The target is Grainyhead-like protein 1 homolog, a transcription factor, and the sequence used here may be a single domain of it. Its binding site spans a helix bearing Glu55, Ser58, Glu59 and Lys60, a strand surface including Leu29, Ala42 and Met44, and loops carrying Arg27 and Arg46.

Target sequence: MKRMACVAEEDICVPQPKKPKVDLQRRVLLYVRKECDEVFDALMLRSPTLNALTEAISEKYALPIDKKARVYQKSKKGVLVNMDDNMIQHYSNEDTFILAVESSAESFRVTLSEI

The binder is an antibody Fv with a heavy chain (HC) and a light chain (LC), each numbered sequentially.

Starting binder: VH: QVQLQESGPGLVAPSQSLSITCTVSGFSQGFLTVNWVRQPPGKGLEWLGMIDSDGSTTYNSALKSRLSISKDNSKSQVFLKMNSLHTDDTARYYCAREGNGYMAYWGQGTTVTVSS VL: DIVLTQSPASLSASVGETVTITCRASGNVDNNVAWYQQKQGKSPQLLVYYAKFLADGVPSRFSGSGSGTQYSLKINSLQPDDFGSYYCQHEYETTTFGGGTKLEIK

All structures and binding effects here come from computation, not experiment. Each design is built on and compared with the template, meaning the best binder so far.

## Design 1: LC 32 and 92

What do LC N32A and Y92Q do together? Asn32 in CDR-L1 rests against target Arg27, while Tyr92 in CDR-L3 hydrogen-bonds to target Asp23 and touches Gln25 and Arg26.

Result: The pair is predicted to diminish binding sharply, and no reliable pose emerges. Smaller side chains may leave this target loop unsupported, though neither replacement can be blamed alone.

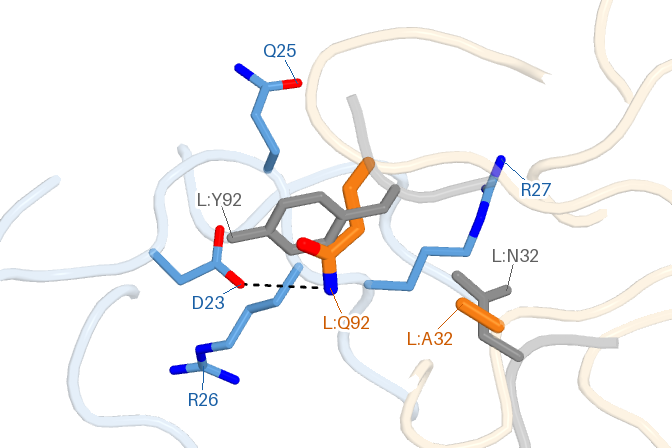
LC N32A and Y92Q by target Asp23, Gln25, Arg26 and Arg27, with old side chains gray, new ones orange and target residues blue. Each close-up shows one of several predicted models, with close polar atoms joined by dashes; the discussion ignores those that don't recur across predictions.

## Design 2: HC 99

How does HC G99Y fare? This CDR-H3 glycine only grazes target Glu59.

Result: The design is far less likely to bind, by the model, which cannot place it confidently. Perhaps the loop, as it stands, cannot accommodate a ring.

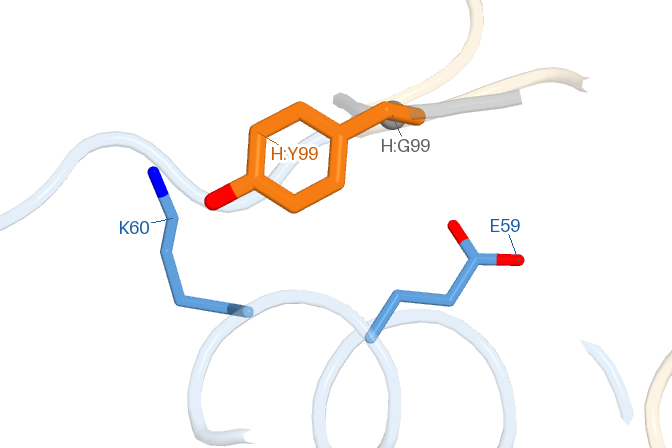
HC G99Y with target Glu59 and Lys60.

## Design 3: LC 30

What follows from LC D30S? Asp30 in CDR-L1 has no lasting contact with the target.

Result: The design is predicted to bind more weakly. Serine makes no steady contact either, and HC Asp52 loses its hydrogen bond to target Asn51. Local contacts do not explain the decline.

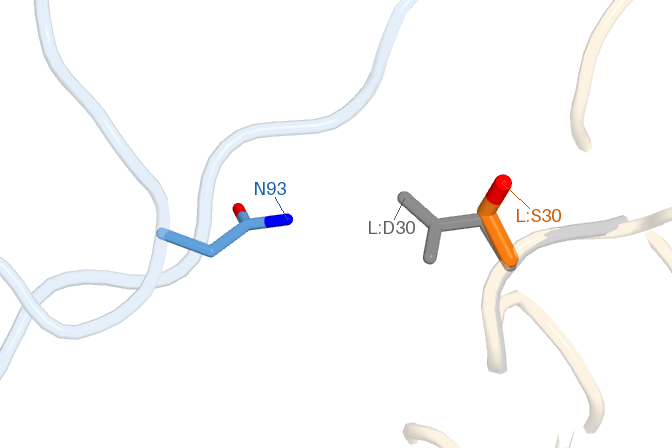
LC D30S with target Asn93.

## Design 4: HC 30 and LC 50

What about HC G30A with LC Y50V? Gly30 in CDR-H1 brushes target Ile65. Tyr50 in CDR-L2 lies against target Leu29 and Met44 and hydrogen-bonds to Asn93.

Result: The combination is predicted to be severely damaging, leaving the pose uncertain. Valine probably cannot cover the hydrophobic patch as a ring does, but the alanine may share responsibility.

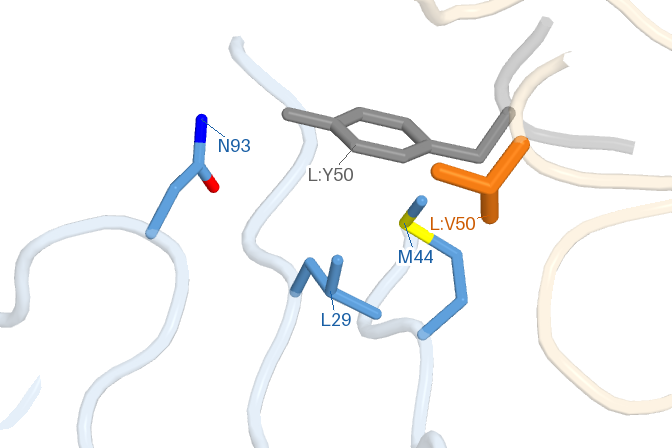
LC Y50V with target Leu29, Met44 and Asn93.

## Design 5: HC 53

How does HC S53T change things? Ser53 in CDR-H2 hydrogen-bonds to target Asn51 and Glu55, also engaging the latter through its backbone.

Result: This replacement is predicted to diminish binding greatly, and the model settles on no dependable pose. Threonine keeps the hydroxyl, but branching next to the backbone may crowd the site.

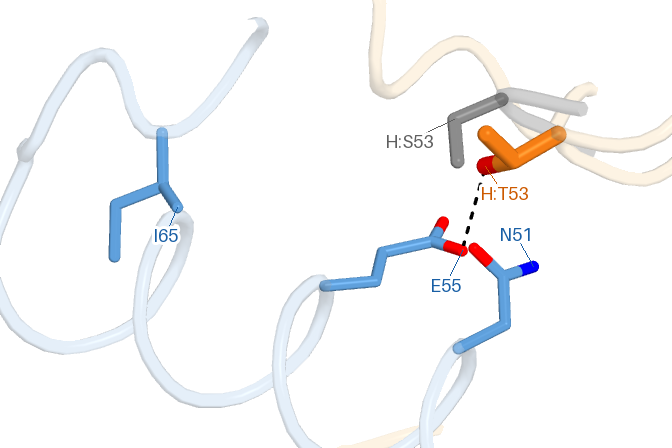
HC S53T with target Asn51, Glu55 and Ile65.

## Design 6: HC 28 and LC 49

What happens with HC S28K and LC Y49V? Ser28 in CDR-H1 skims target Ala62 and Pro64, and framework Tyr49 just reaches target Ala42.

Result: By the model, the design is less likely to bind, and its placement is unclear. Such faint original contacts do not reveal which replacement matters.

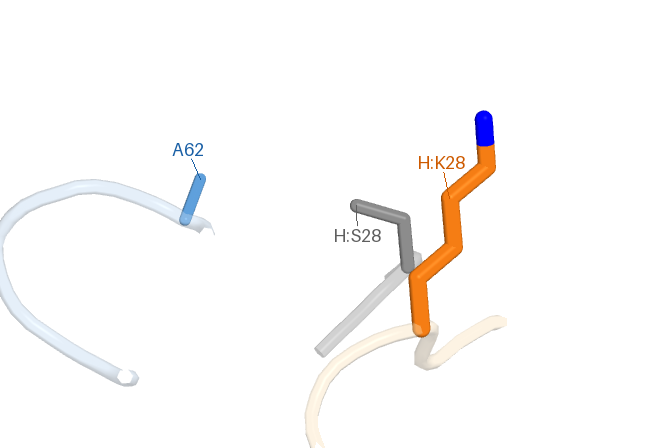
HC S28K with target Ala62.

## Design 7: HC 101

What does HC G101R do? The backbone of this CDR-H3 glycine hydrogen-bonds to target Arg27.

Result: The replacement is predicted to be damaging. The pose shifts, and the new arginine finds no steady partner. A long, positive side chain probably fits poorly near the target's own arginines.

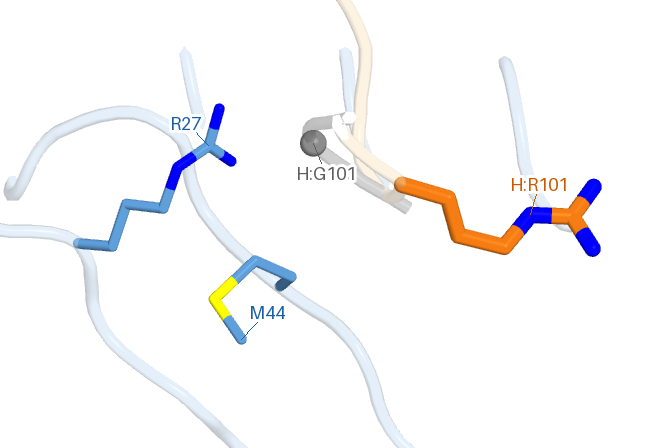
HC G101R with target Arg27 and Met44.

## Design 8: HC 99 and 101

How do HC G99Y and G101A behave together? Gly99 barely reaches target Glu59, and Gly101 holds target Arg27 through its backbone.

Result: The pair is predicted to boost binding and becomes the template. Tyr99 leans on Glu59, while Ala101 keeps the backbone bond and adds contact with target Met44. HC Phe31 now meets the target's Glu55 and Ile65, although some other HC contacts fade.

G99Y alone fared badly, so its effect depends on context. Alanine may steady the loop in a shape that accommodates the ring.

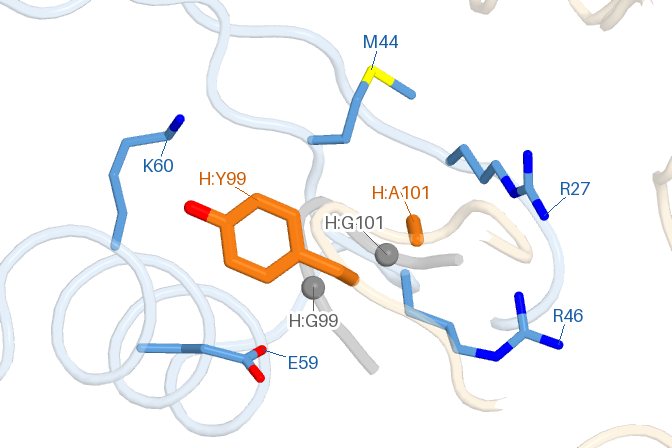
HC G99Y and G101A with target Arg27, Met44, Arg46, Glu59 and Lys60.

## Design 9: HC 33

What is the effect of HC T33H? In the current template, this CDR-H1 threonine only lightly touches target Arg46.

Result: The design is predicted to bind more tightly and is carried forward. His33 packs against Arg46 and hydrogen-bonds to target Glu55, while LC Glu91 gives up a salt bridge to Arg46. A polar, largely neutral ring plausibly suits a spot between opposite charges.

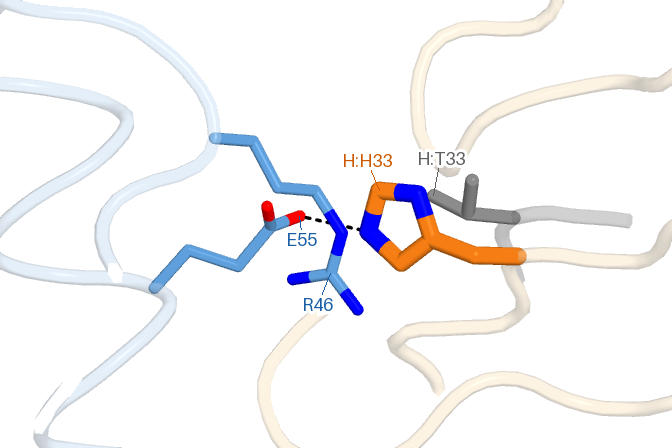
HC T33H with target Arg46 and Glu55.

## Design 10: LC 53

How does LC F53L compare? Phe53 in CDR-L2 covers target Leu29, Tyr31 and Ala42.

Result: The replacement is predicted to be advantageous and joins the template. Leucine retains only the Leu29 contact, but LC Tyr49 now rests on Ala42. LC Tyr50 trades its hydrogen bond to target Asn93 for packing against Asn93 and Glu94. The smaller side chain may let its neighbors settle closer.

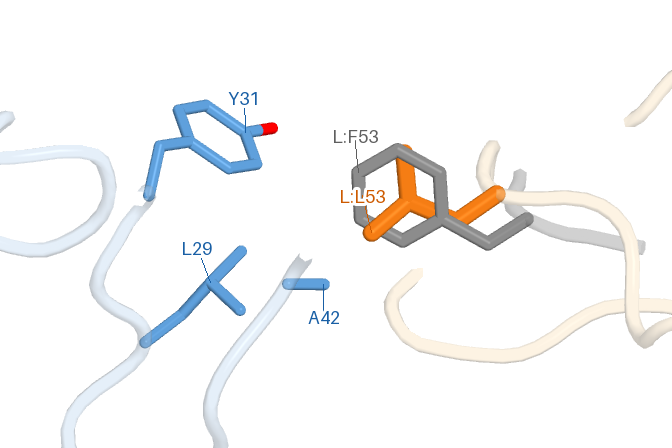
LC F53L with target Leu29, Tyr31 and Ala42.

## Design 11: HC 101

What comes of HC A101D? Ala101 makes the backbone bond to target Arg27 and nestles against Met44 and Arg46.

Result: The design is predicted to bind much more weakly, even though aspartate forms salt bridges with both arginines. HC Asn100 loses its backbone bond to target Glu59. Stripping water from a charge beside Met44 may cost more than the bridges repay.

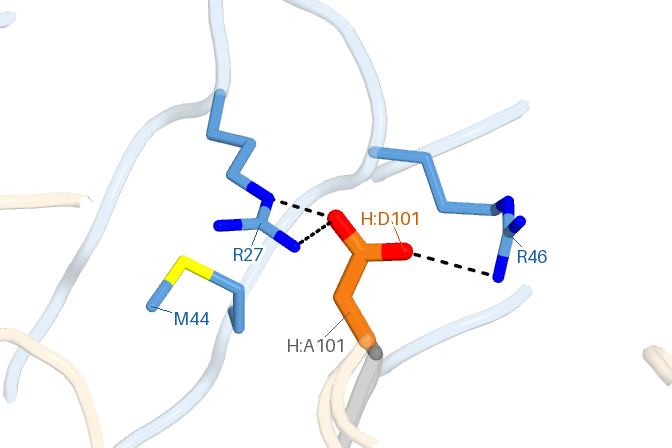
HC A101D with target Arg27, Met44 and Arg46.

## Design 12: HC 31 and LC 32

What if HC F31N is paired with LC N32E? Phe31 in CDR-H1 lies along target Glu55, Ser58, Glu59 and Ile65, while Asn32 now scarcely touches target Arg27.

Result: The pair is predicted to be tolerated, with no clear gain, so the template stays. Asn31 hydrogen-bonds to Glu55, and Glu32 forms a salt bridge with Arg27. These may offset lost packing and the lost bond between LC Tyr92 and target Asp23.

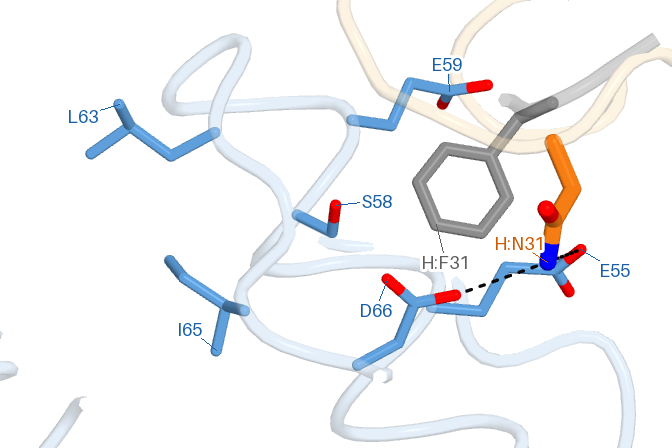
HC F31N with target Glu55, Ser58, Glu59, Leu63, Ile65 and Asp66.

## Design 13: HC 101

What does the reversion HC A101G show? It removes the methyl group that touches target Met44 and Arg46.

Result: Returning to glycine is predicted to diminish binding. The backbone bond to target Arg27 survives, but the side-chain packing disappears, as do several LC contacts. This isolates a contribution from alanine, which likely fills a small space and restrains the loop.

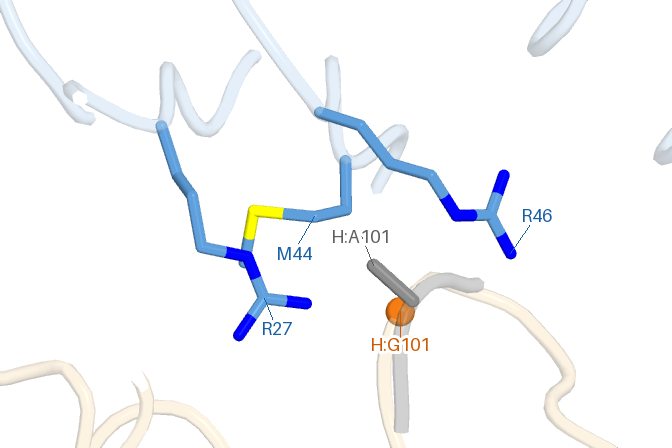
HC A101G with target Arg27, Met44 and Arg46.

## Design 14: HC 31

How does HC F31M perform? The phenylalanine ring spans target Glu55, Ser58, Glu59 and Ile65.

Result: Predicted binding is essentially unchanged, and the template is retained. Methionine makes no lasting contact, but HC Gln29 gains hydrogen bonds to target Ser58 and the Leu63 backbone, possibly compensating.

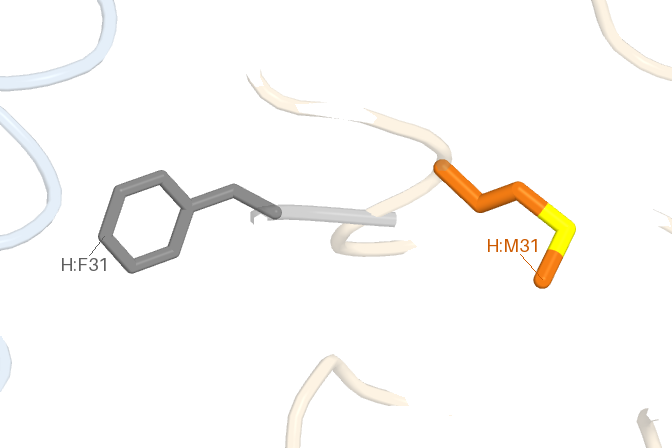
HC F31M with the old binder laid onto the new pose, and no target residue near enough to draw.

## Design 15: LC 50

What does LC Y50W bring? Tyr50 sits against target Leu29, Met44, Asn93 and Glu94.

Result: The replacement is predicted to be tolerated but is not adopted. Tryptophan preserves these contacts except for Glu94, suggesting that either aromatic ring can cover the patch.

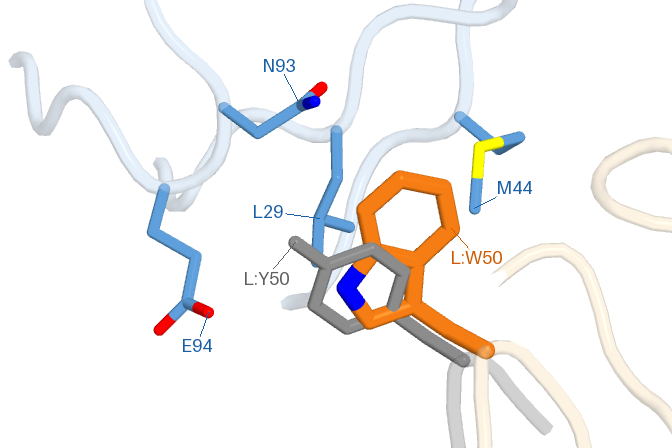
LC Y50W with target Leu29, Met44, Asn93 and Glu94.

## Design 16: HC 33

What happens with HC H33E? His33 rests on target Arg46 and hydrogen-bonds to Glu55.

Result: The design is much less likely to bind, by the model. Glutamate forms a salt bridge with Arg46 but loses the Glu55 bond and sits close to target Glu59. Repulsion from the acidic helix probably outweighs the new attraction.

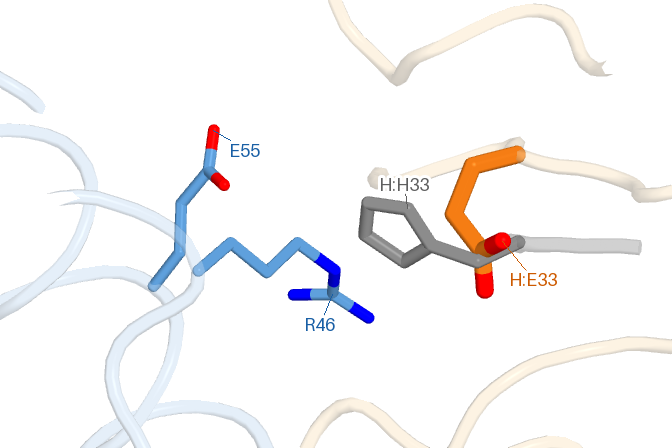
HC H33E with target Arg46 and Glu55.

## Design 17: HC 53

How does HC S53N turn out? In this template, Ser53 hydrogen-bonds to target Glu55.

Result: The design is predicted to bind about as tightly, and serine stays. Asparagine only brushes Glu55, and HC Arg97 loses its salt bridge to target Glu59. The serine's bond therefore seems dispensable here. Threonine's poor showing may reflect its branching or the earlier template.

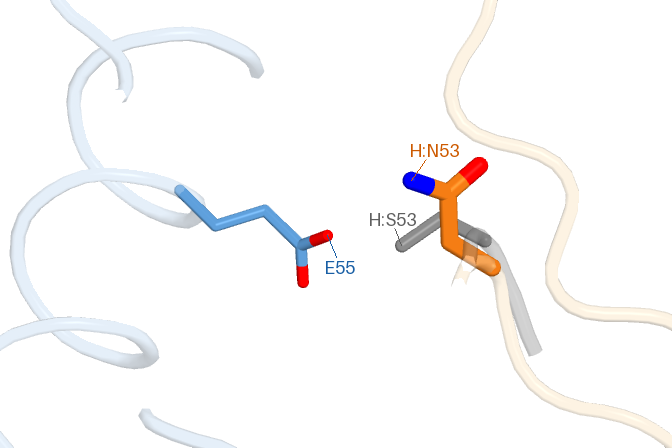
HC S53N with target Glu55.

## What the target wants

The best binder overall is design 10, carrying HC T33H, G99Y and G101A with LC F53L. It is predicted to bind far more tightly than the start, with a confidently modelled interface.

Final binder: VH: QVQLQESGPGLVAPSQSLSITCTVSGFSQGFLHVNWVRQPPGKGLEWLGMIDSDGSTTYNSALKSRLSISKDNSKSQVFLKMNSLHTDDTARYYCAREYNAYMAYWGQGTTVTVSS VL: DIVLTQSPASLSASVGETVTITCRASGNVDNNVAWYQQKQGKSPQLLVYYAKLLADGVPSRFSGSGSGTQYSLKINSLQPDDFGSYYCQHEYETTTFGGGTKLEIK

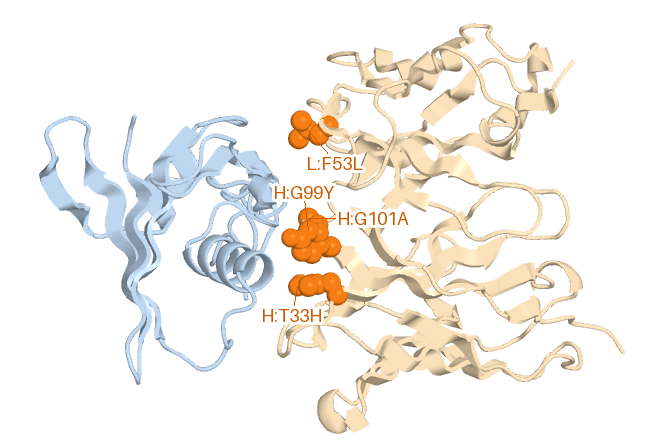
The final complex, with the target pale blue, the binder pale orange and side chains that differ from the start shown as orange spheres.

The predictions favor a small, nonpolar alanine at HC 101, against target Met44 and Arg46, accompanied by tyrosine at HC 99 on target Glu59. At HC 33 they favor histidine, linking target Arg46 and Glu55. Over target Leu29, they favor leucine at LC 53 beside an aromatic ring at LC 50. HC 31 is more permissive, and HC 53 accepts serine or asparagine.

Supporting these positions are modelled salt bridges from HC Arg97, HC Glu98, LC Glu91 and LC Lys52 to target Glu59, Arg46, Arg27 and Glu94 respectively, although none was tested by replacement. HC Asn100 bonds to the target's strand backbone, and LC Tyr92 holds the loop around target Asp23.

The predictions argue against either charge at HC 101, glutamate at HC 33, and tyrosine at HC 99 while HC 101 remains glycine. LC D30S and HC S53T also fare poorly, at least in the starting binder. Around target Arg46, a well-fitting neutral side chain is predicted to serve better than an extra salt bridge.